Substitutions in a minibinder against a Bacillota transcriptional repressor

The target was a transcriptional repressor from Bacillota, or possibly one domain of it.

Target sequence: MIPLYKGGNPLRYAEKLLKETGIKVTPQRSEILEILSNTRSHPGVENIYQQVREKFPSVSLATVYKTVELFVRRGIIQELCITRDVSRYDARVEPHPHVTCISCGKVEDVEGLPLENLIESAERVTGYKIMKEETMYFGYCKDCRDN

Starting binder sequence: NEDELLELLEKDGSVDEFLAFYKSVFRMFDLEDEDDPSEEQKKFDKEFDKFYEILKKGKPKTEEEREKLREKFEKLMKNLEKLVRAYEEKKAKQ

Computed backbone of the complex, before any changes:
Amino acid sequence: MIPLYKGGNPLRYAEKLLKETGIKVTPQRSEILEILSNTRSHPGVENIYQQVREKFPSVSLATVYKTVELFVRRGIIQELCITRDVSRYDARVEPHPHVTCISCGKVEDVEGLPLENLIESAERVTGYKIMKEETMYFGYCKDCRDN
Amino acid sequence: NEDELLELLEKDGSVDEFLAFYKSVFRMFDLEDEDDPSEEQKKFDKEFDKFYEILKKGKPKTEEEREKLREKFEKLMKNLEKLVRAYEEKKAKQ
Repeated sequence: MIPLYKGGNPLRYAEKLLKETGIKVTPQRSEILEILSNTRSHPGVENIYQQVREKFPSVSLATVYKTVELFVRRGIIQELCITRDVSRYDARVEPHPHVTCISCGKVEDVEGLPLENLIESAERVTGYKIMKEETMYFGYCKDCRDN
Repeated sequence: NEDELLELLEKDGSVDEFLAFYKSVFRMFDLEDEDDPSEEQKKFDKEFDKFYEILKKGKPKTEEEREKLREKFEKLMKNLEKLVRAYEEKKAKQ
């Protein structure tokens, strides 16, 4: 386990990851990666933008969007395609299931599913070498299901 | 189709389709990251930001607000046309 280091140099983890992946380090890029690495809310670009502006009031939406797209292309975050037009982002790039609320748009991890053999079973049944798995459930969250 | 997008923005007030449109611009033209943007890209990005600021106020409620949204959308589309032509000229040179 890599210890989180919030009391020291605030750019150390994000800066290190950017350097290791060959991405030029800028304060805005480091902040965007820090935001994504410290949340499980699966934010969209607009939410990321509003948070970045708290520290960088002059940052443009275009800069935030380009940065997020760069991070997806380099594999340090993943894109969750909720619909054709709606994407959310996740710094945990290893495949894992998600659920989205069709009423309020909340996106959550699905933990504790017994999925360990599902990919192996799919390979056995199809004969494919499976390189990628994406699982998204759609429903109503606790706050929306009774309204 | 840009007319269909504008109609959705006027009715829905949602920014999701506007952001999806911007994403398609990046992916369609295989644009470089921000380290080396063209002048056309910089201008388009500036107009994109201006249009977003209008959208985040919510859907237009008056005819005056709808006309302002249309005017800004047309300006954004003019800058997109310039970006597209500049990209096509570069591609033709190989």

Nothing was measured in the lab, and every structure and outcome below was a computed prediction.

Asp45Lys + Asp49Ile, computed against the starting design, was strongly negative for binding. Both aspartates sat on binder helix 3. Asp45 had formed a salt bridge with target Lys66 and rested on target Ala62, while Asp49 had lain against target Ser60 and hydrogen bonded to the backbone of target Leu61 and Ala62. The mutant could not be placed reliably on the target, so its contacts were unknown. A lysine would probably repel target Lys66, and an isoleucine side chain cannot accept hydrogen bonds, but this pair did not show how much each substitution cost. The starting design remained the current lead.

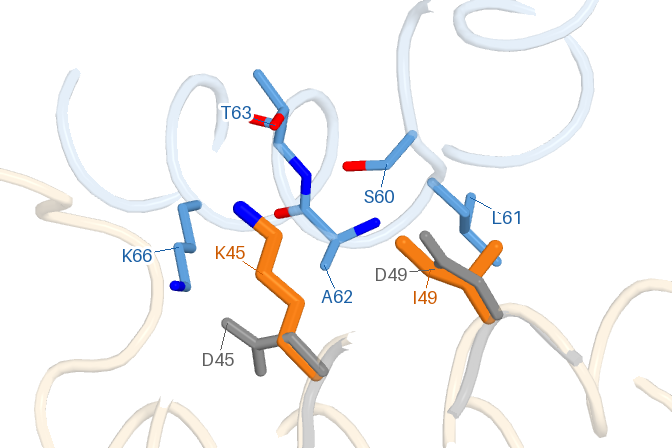
Asp45Lys + Asp49Ile laid onto the earlier design's pose, with old side chains in gray, new ones in orange, and target Ser60, Leu61, Ala62, Thr63 and Lys66 in blue. Here and below, any dashes link polar atoms that lie close in one sampled model; the description keeps to bonds found in a majority of the models.

The Asp45Tyr mutant was expected to show weaker binding than the current lead. The tyrosine still lay against target Ala62, but the salt bridge to target Lys66 was gone, and a new contact between binder Lys23 and target Glu69 did not make up for it. This suggested that the negative charge at binder position 45 was worth more than the extra surface of a neutral ring. Asp45 was kept.

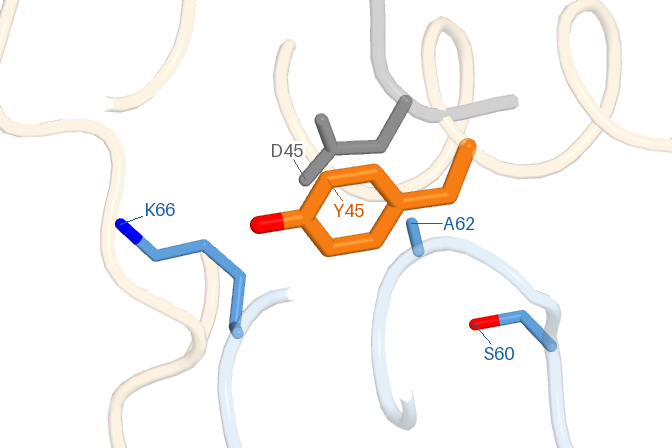
Asp45Tyr with target Ser60, Ala62 and Lys66.

Glu34Pro, on this prediction, made binding stronger. In the loop between binder helices 2 and 3, the glutamate had formed a salt bridge with target Arg29. The proline gave that up and settled against target Leu70. A small hydrophobic contact may have been worth more than the charge pair, especially as binder Asp35 also paired with Arg29. Proline also restricts the backbone and could have steadied the loop. This mutant became the current lead.

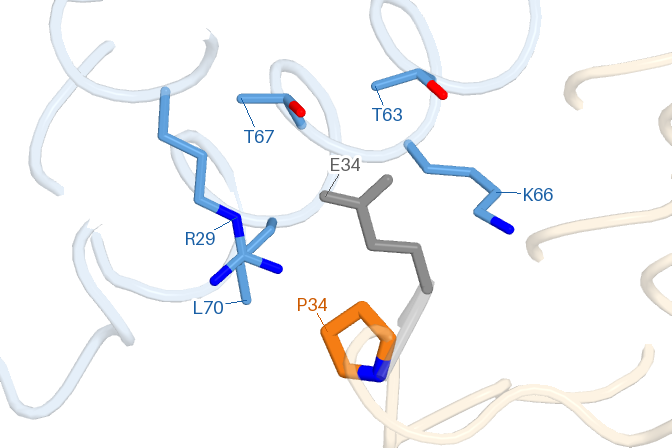
Glu34Pro with target Arg29, Thr63, Lys66, Thr67 and Leu70.

Asp35Tyr + Tyr52Lys was checked in silico and looked like a major downgrade. Asp35, in the binder loop, had supplied the remaining salt bridge to target Arg29. Tyr52, on binder helix 3, had hydrogen bonded to target Glu46 and nestled among target Glu46, Tyr49 and Leu61. No dependable bound arrangement emerged for the mutant. Losing a charge pair and a well-seated aromatic ring together was a plausible cause, although either loss might have dominated. Neither substitution was carried forward.

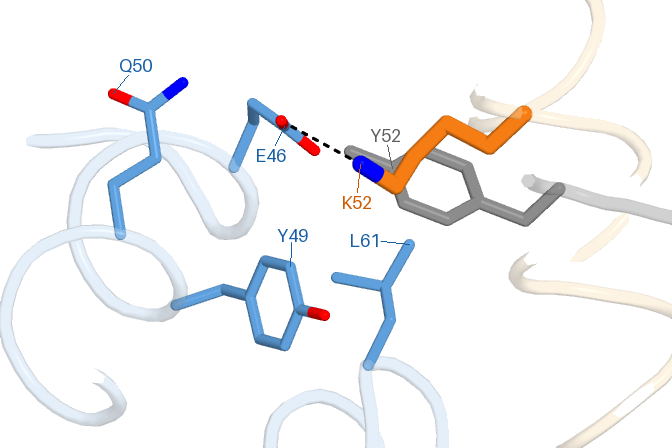
Tyr52Lys with target Glu46, Tyr49, Gln50 and Leu61.

Leu19Gln + Glu32Val was computed against the current lead and came out negative for binding. Leu19, on binder helix 2, had touched target Glu46 and Tyr65. The glutamine kept only Tyr65, to which it added a hydrogen bond. In the binder loop, Glu32 had only grazed target Arg73, whereas the valine made fuller contact. Elsewhere, binder Phe26 lost contact with target Glu69, and binder Asp16 no longer sat near the like charge of target Glu46. The new hydrogen bond may have been a poor trade for nonpolar packing, but the two substitutions were not separated. Both were dropped.

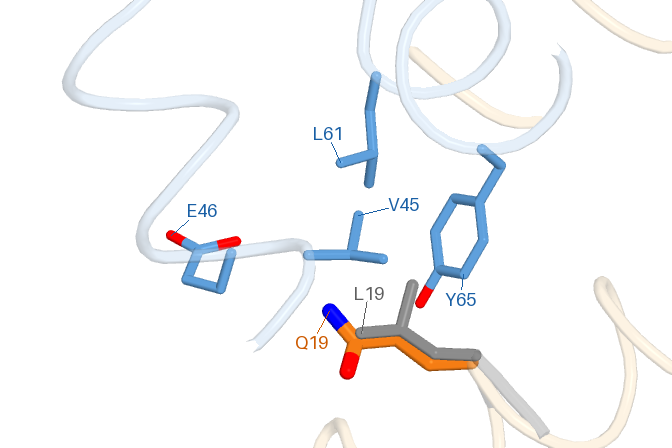
Leu19Gln with target Val45, Glu46, Leu61 and Tyr65.

The Gln41Glu + Ile54Val mutant was predicted to show stronger binding than the current lead. Both positions lay on binder helix 3. Gln41 had just brushed target Lys66, and the glutamate, similar in size but negatively charged, formed a salt bridge with it. Neither isoleucine nor valine at position 54 made lasting contact with the target. Target Glu46 also lost its contact with binder Leu19 and its closeness to binder Asp16. The salt bridge was the most visible explanation, though an indirect effect of the valine could not be excluded. Both substitutions went into the current lead.

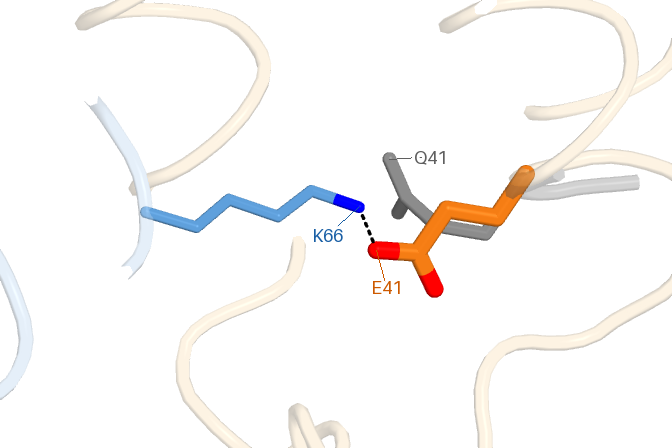
Gln41Glu with target Lys66.

Phe26Arg, as modelled, strengthened binding. The phenylalanine on binder helix 2 had lain across target Lys66, Glu69 and Arg73. The arginine instead ran along target Tyr65 and Lys66, bringing two positive charges close together, and the salt bridge from binder Glu41 to Lys66 disappeared. Meanwhile, binder Asp49 gained a hydrogen bond to target Ser60, and binder Glu53 gained one to target Tyr49. The local contacts did not explain the improvement, which may have come from a better seating of binder helix 3. Arg26 was carried forward.

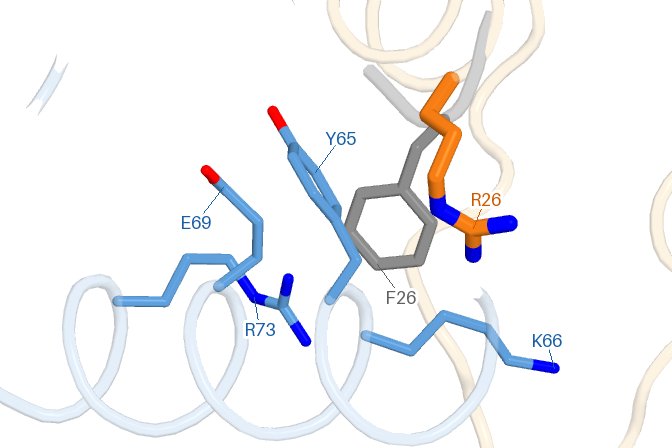
Phe26Arg with target Tyr65, Lys66, Glu69 and Arg73.

Lys23Met, checked in silico, looked like a downgrade. From binder helix 2, the lysine had leaned on target Tyr65 and reached the target's strands, forming a salt bridge with Glu79 and a hydrogen bond with Ser87. Methionine preserved the Tyr65 contact but neither polar interaction. Binder Leu19 and Phe48 picked up contacts with target Tyr65 as binder Arg26 lost its own, and binder Asp45 packed against target Lys66. The charged tip of the lysine therefore seemed to matter, since a neutral chain of similar length could not replace it. Lys23 stayed.

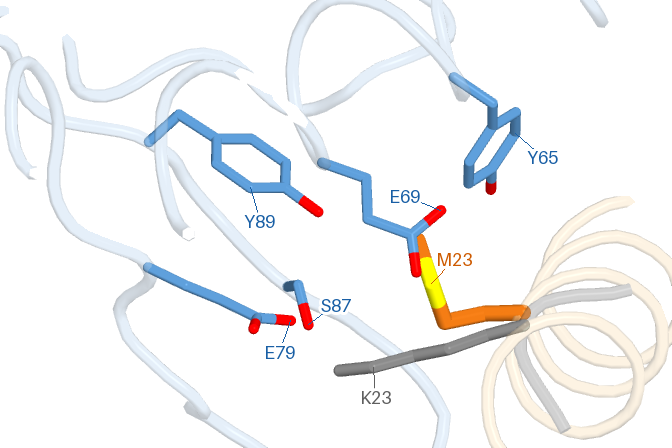
Lys23Met with target Tyr65, Glu69, Glu79, Ser87 and Tyr89.

Asp49Ala, computed against the current lead, was strongly negative for binding. The aspartate on binder helix 3 had hydrogen bonded to target Ser60 and to the backbone of target Leu61 and Ala62. The alanine made no persistent contact, and binder Phe48 and Arg26 came away from target Ala62 and Tyr65, respectively. Target Leu61 and Ala62 lay at the start of a helix, where backbone NH groups lack partners within the helix and readily bind a carboxylate. Asp49 probably anchored the binder by capping that helix end, and it was retained.

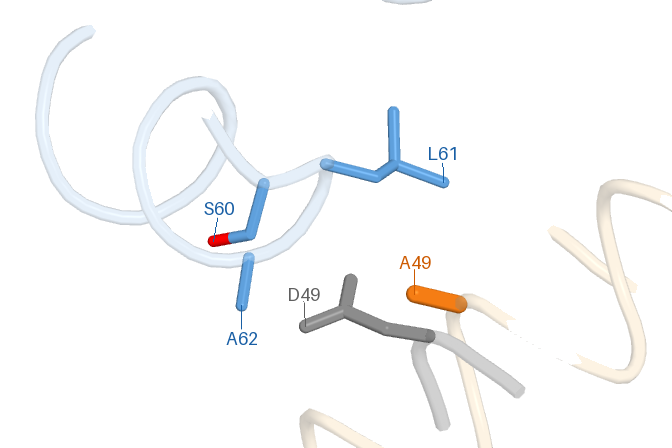
Asp49Ala with target Ser60, Leu61 and Ala62.

The Lys43Glu mutant was expected to bind on par with the current lead. Neither side chain at this position on binder helix 3 engaged the target consistently, and the only gain was that binder Pro34 again touched target Leu70. Even a charge reversal seemed to count for little at a site with no partner on the target. The substitution was not adopted.

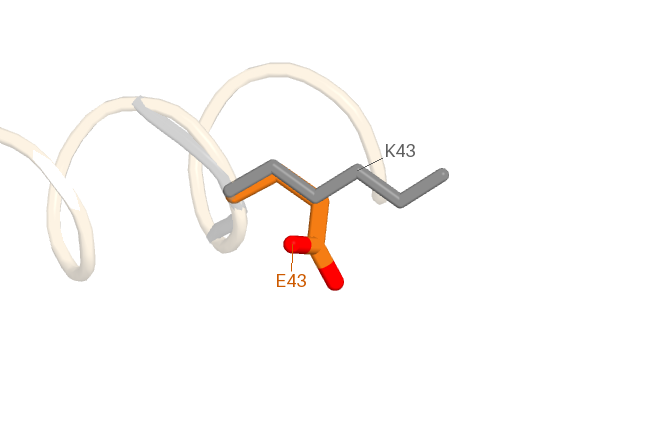
Lys43Glu, with no target residue near enough to be drawn.

Val15Pro + Arg26Gln, on this prediction, made binding weaker. Both sites were on binder helix 2. Val15 had rested on target Glu46, which the proline hardly reached. Gln26 kept the arginine's contact with target Lys66 but not with target Tyr65. Binder Glu53 lost its hydrogen bond to target Tyr49, and binder Asp16 came near the like charge of target Glu46, while binder Glu17 and Leu19 gained contacts with target Asp85 and Glu46, respectively. Removing the positive charge beside Lys66 was thus not enough to make the pair favorable. Reduced packing at either site, or the proline's effect on the helix, could have been responsible. The current lead was unchanged.

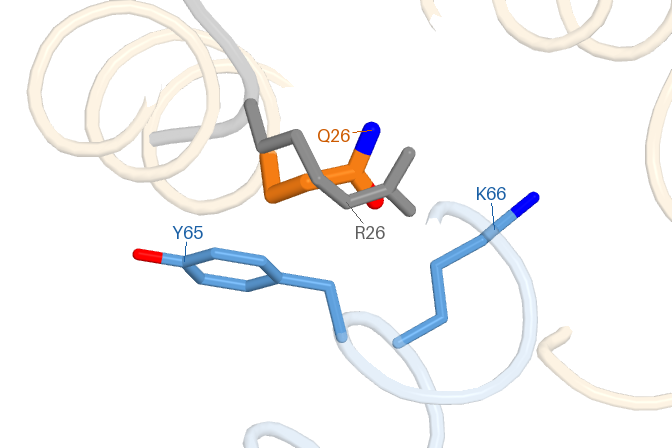
Arg26Gln with target Tyr65 and Lys66.

Asp16Glu + Phe48Arg was checked in silico and looked like a severe downgrade. Asp16, on binder helix 2, had touched target Val86, and Phe48, on binder helix 3, had covered target Leu61 and Ala62. The mutant's position on the target was too uncertain to assign contacts. Putting a charged arginine against that nonpolar patch seemed more disruptive than lengthening an acid by one carbon, but neither substitution was tried alone. Both were left behind.

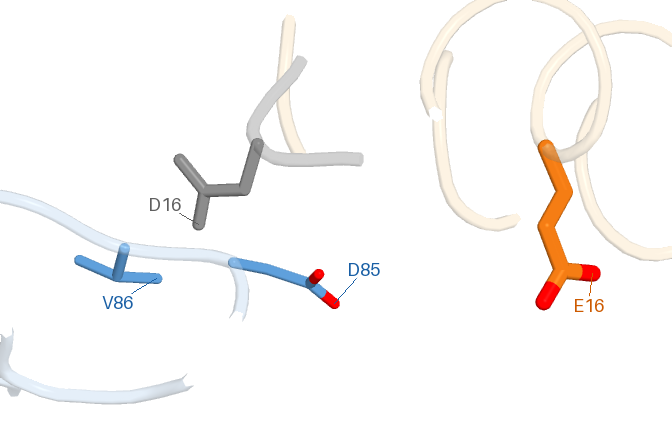
Asp16Glu laid onto the earlier design's pose, with target Asp85 and Val86.

Asp12Thr + Glu17Ile was computed against the current lead and came out positive for binding. Position 12, on binder helix 1, had no regular contact with the target before or after. Glu17, on binder helix 2, had held a negative charge close to target Asp85, and the isoleucine removed that charge while only skimming the aspartate. Binder Arg26 also gained contact with target Glu69. Relief of repulsion was a reasonable explanation, but both substitutions removed an acid and their shares were unknown. Both joined the current lead.

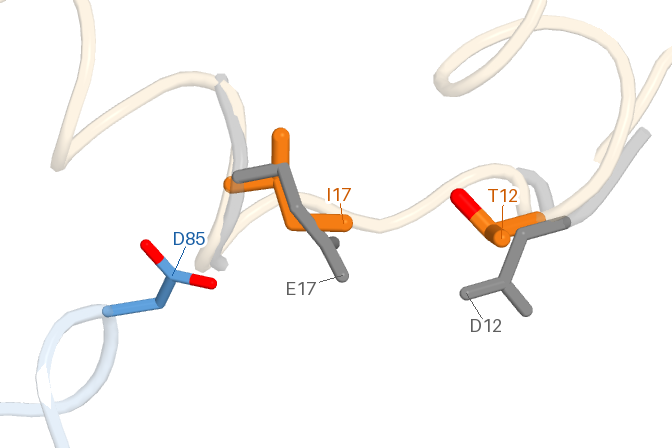
Asp12Thr + Glu17Ile with target Asp85.

The Asp35Glu mutant was predicted to bind about as well as the current lead. Both acids reached from the binder loop to form a salt bridge with target Arg29. The loop and the long arginine side chain presumably had enough freedom to absorb the extra carbon. Asp35 was left in place.

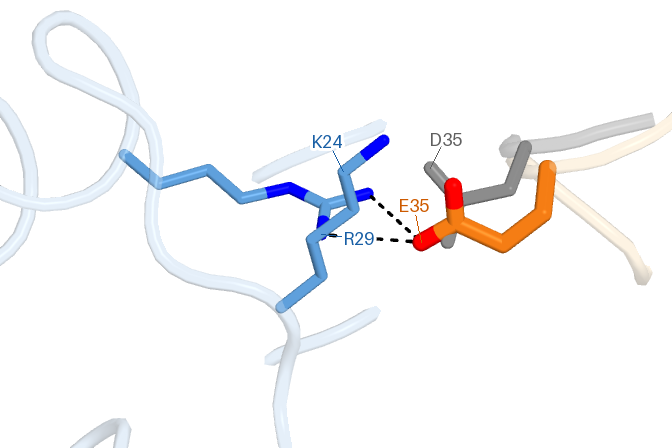
Asp35Glu with target Lys24 and Arg29.

Lys23Ile + Asp49Ile, as modelled, made binding far weaker. Lys23, on binder helix 2, had paired with target Glu79, and Asp49, on binder helix 3, had hydrogen bonded to target Ser60 and the backbone of target Leu61 and Ala62. No trustworthy complex was obtained for the mutant. Isoleucine side chains could supply none of these polar interactions, and the result agreed with the separate losses from Lys23Met and Asp49Ala. Neither substitution was kept.

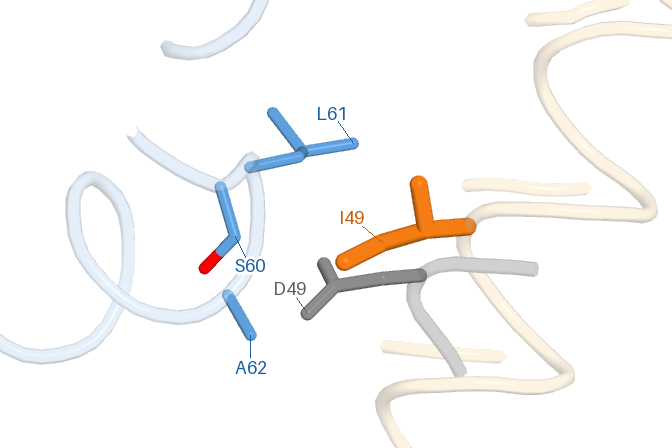
Asp49Ile with target Ser60, Leu61 and Ala62.

The best design overall carried Asp12Thr + Glu17Ile + Phe26Arg + Glu34Pro + Gln41Glu + Ile54Val. It was predicted to bind far better than the starting design, and its interface was modelled with confidence.

Final binder sequence: NEDELLELLEKTGSVDIFLAFYKSVRRMFDLEDPDDPSEEEKKFDKEFDKFYEVLKKGKPKTEEEREKLREKFEKLMKNLEKLVRAYEEKKAKQ

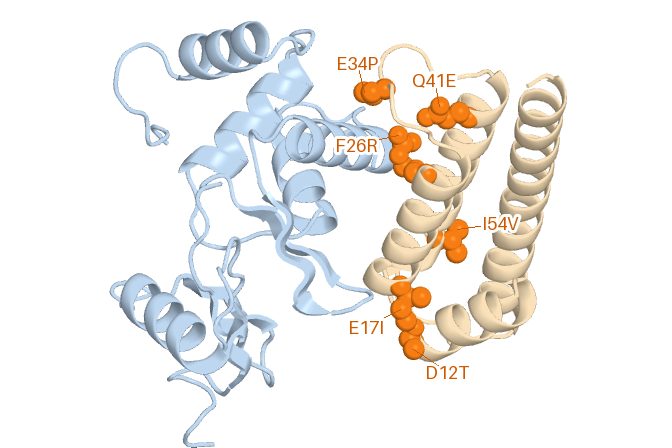
The whole final complex, with the target in pale blue, the binder in pale orange, and side chains that differ from the start as orange spheres.

Taken together, the predictions favored a binder that kept its polar anchors. The clearest was Asp49, bonded to target Ser60 and the backbone of target Leu61 and Ala62. They also favored an acid at binder position 45 for target Lys66 and a lysine at position 23 for target Glu79. Around these, binder Phe48 covered target Leu61 and Ala62, and binder Tyr52 sat among target Glu46, Tyr49 and Leu61. Both rings looked worth keeping, as did binder Val15 and Leu19, although all four were changed only in double mutants. Binder Tyr22 lay against target Tyr65 and was never varied.

At the other binder positions, the predictions favored proline at 34 beside target Leu70, either acid at 35 for target Arg29, and arginine at 26, which in the final design ran along target Tyr65 and Lys66 and formed a salt bridge with target Glu69. A neutral residue at 17, near target Asp85, and glutamate at 41 were each supported only as part of a pair, and the Glu41 salt bridge did not persist. The changes to avoid, on these predictions, were replacing the charged anchors at binder positions 23, 45 and 49 with uncharged side chains and, less certainly, putting positive charges in place of the aromatic rings at 48 and 52.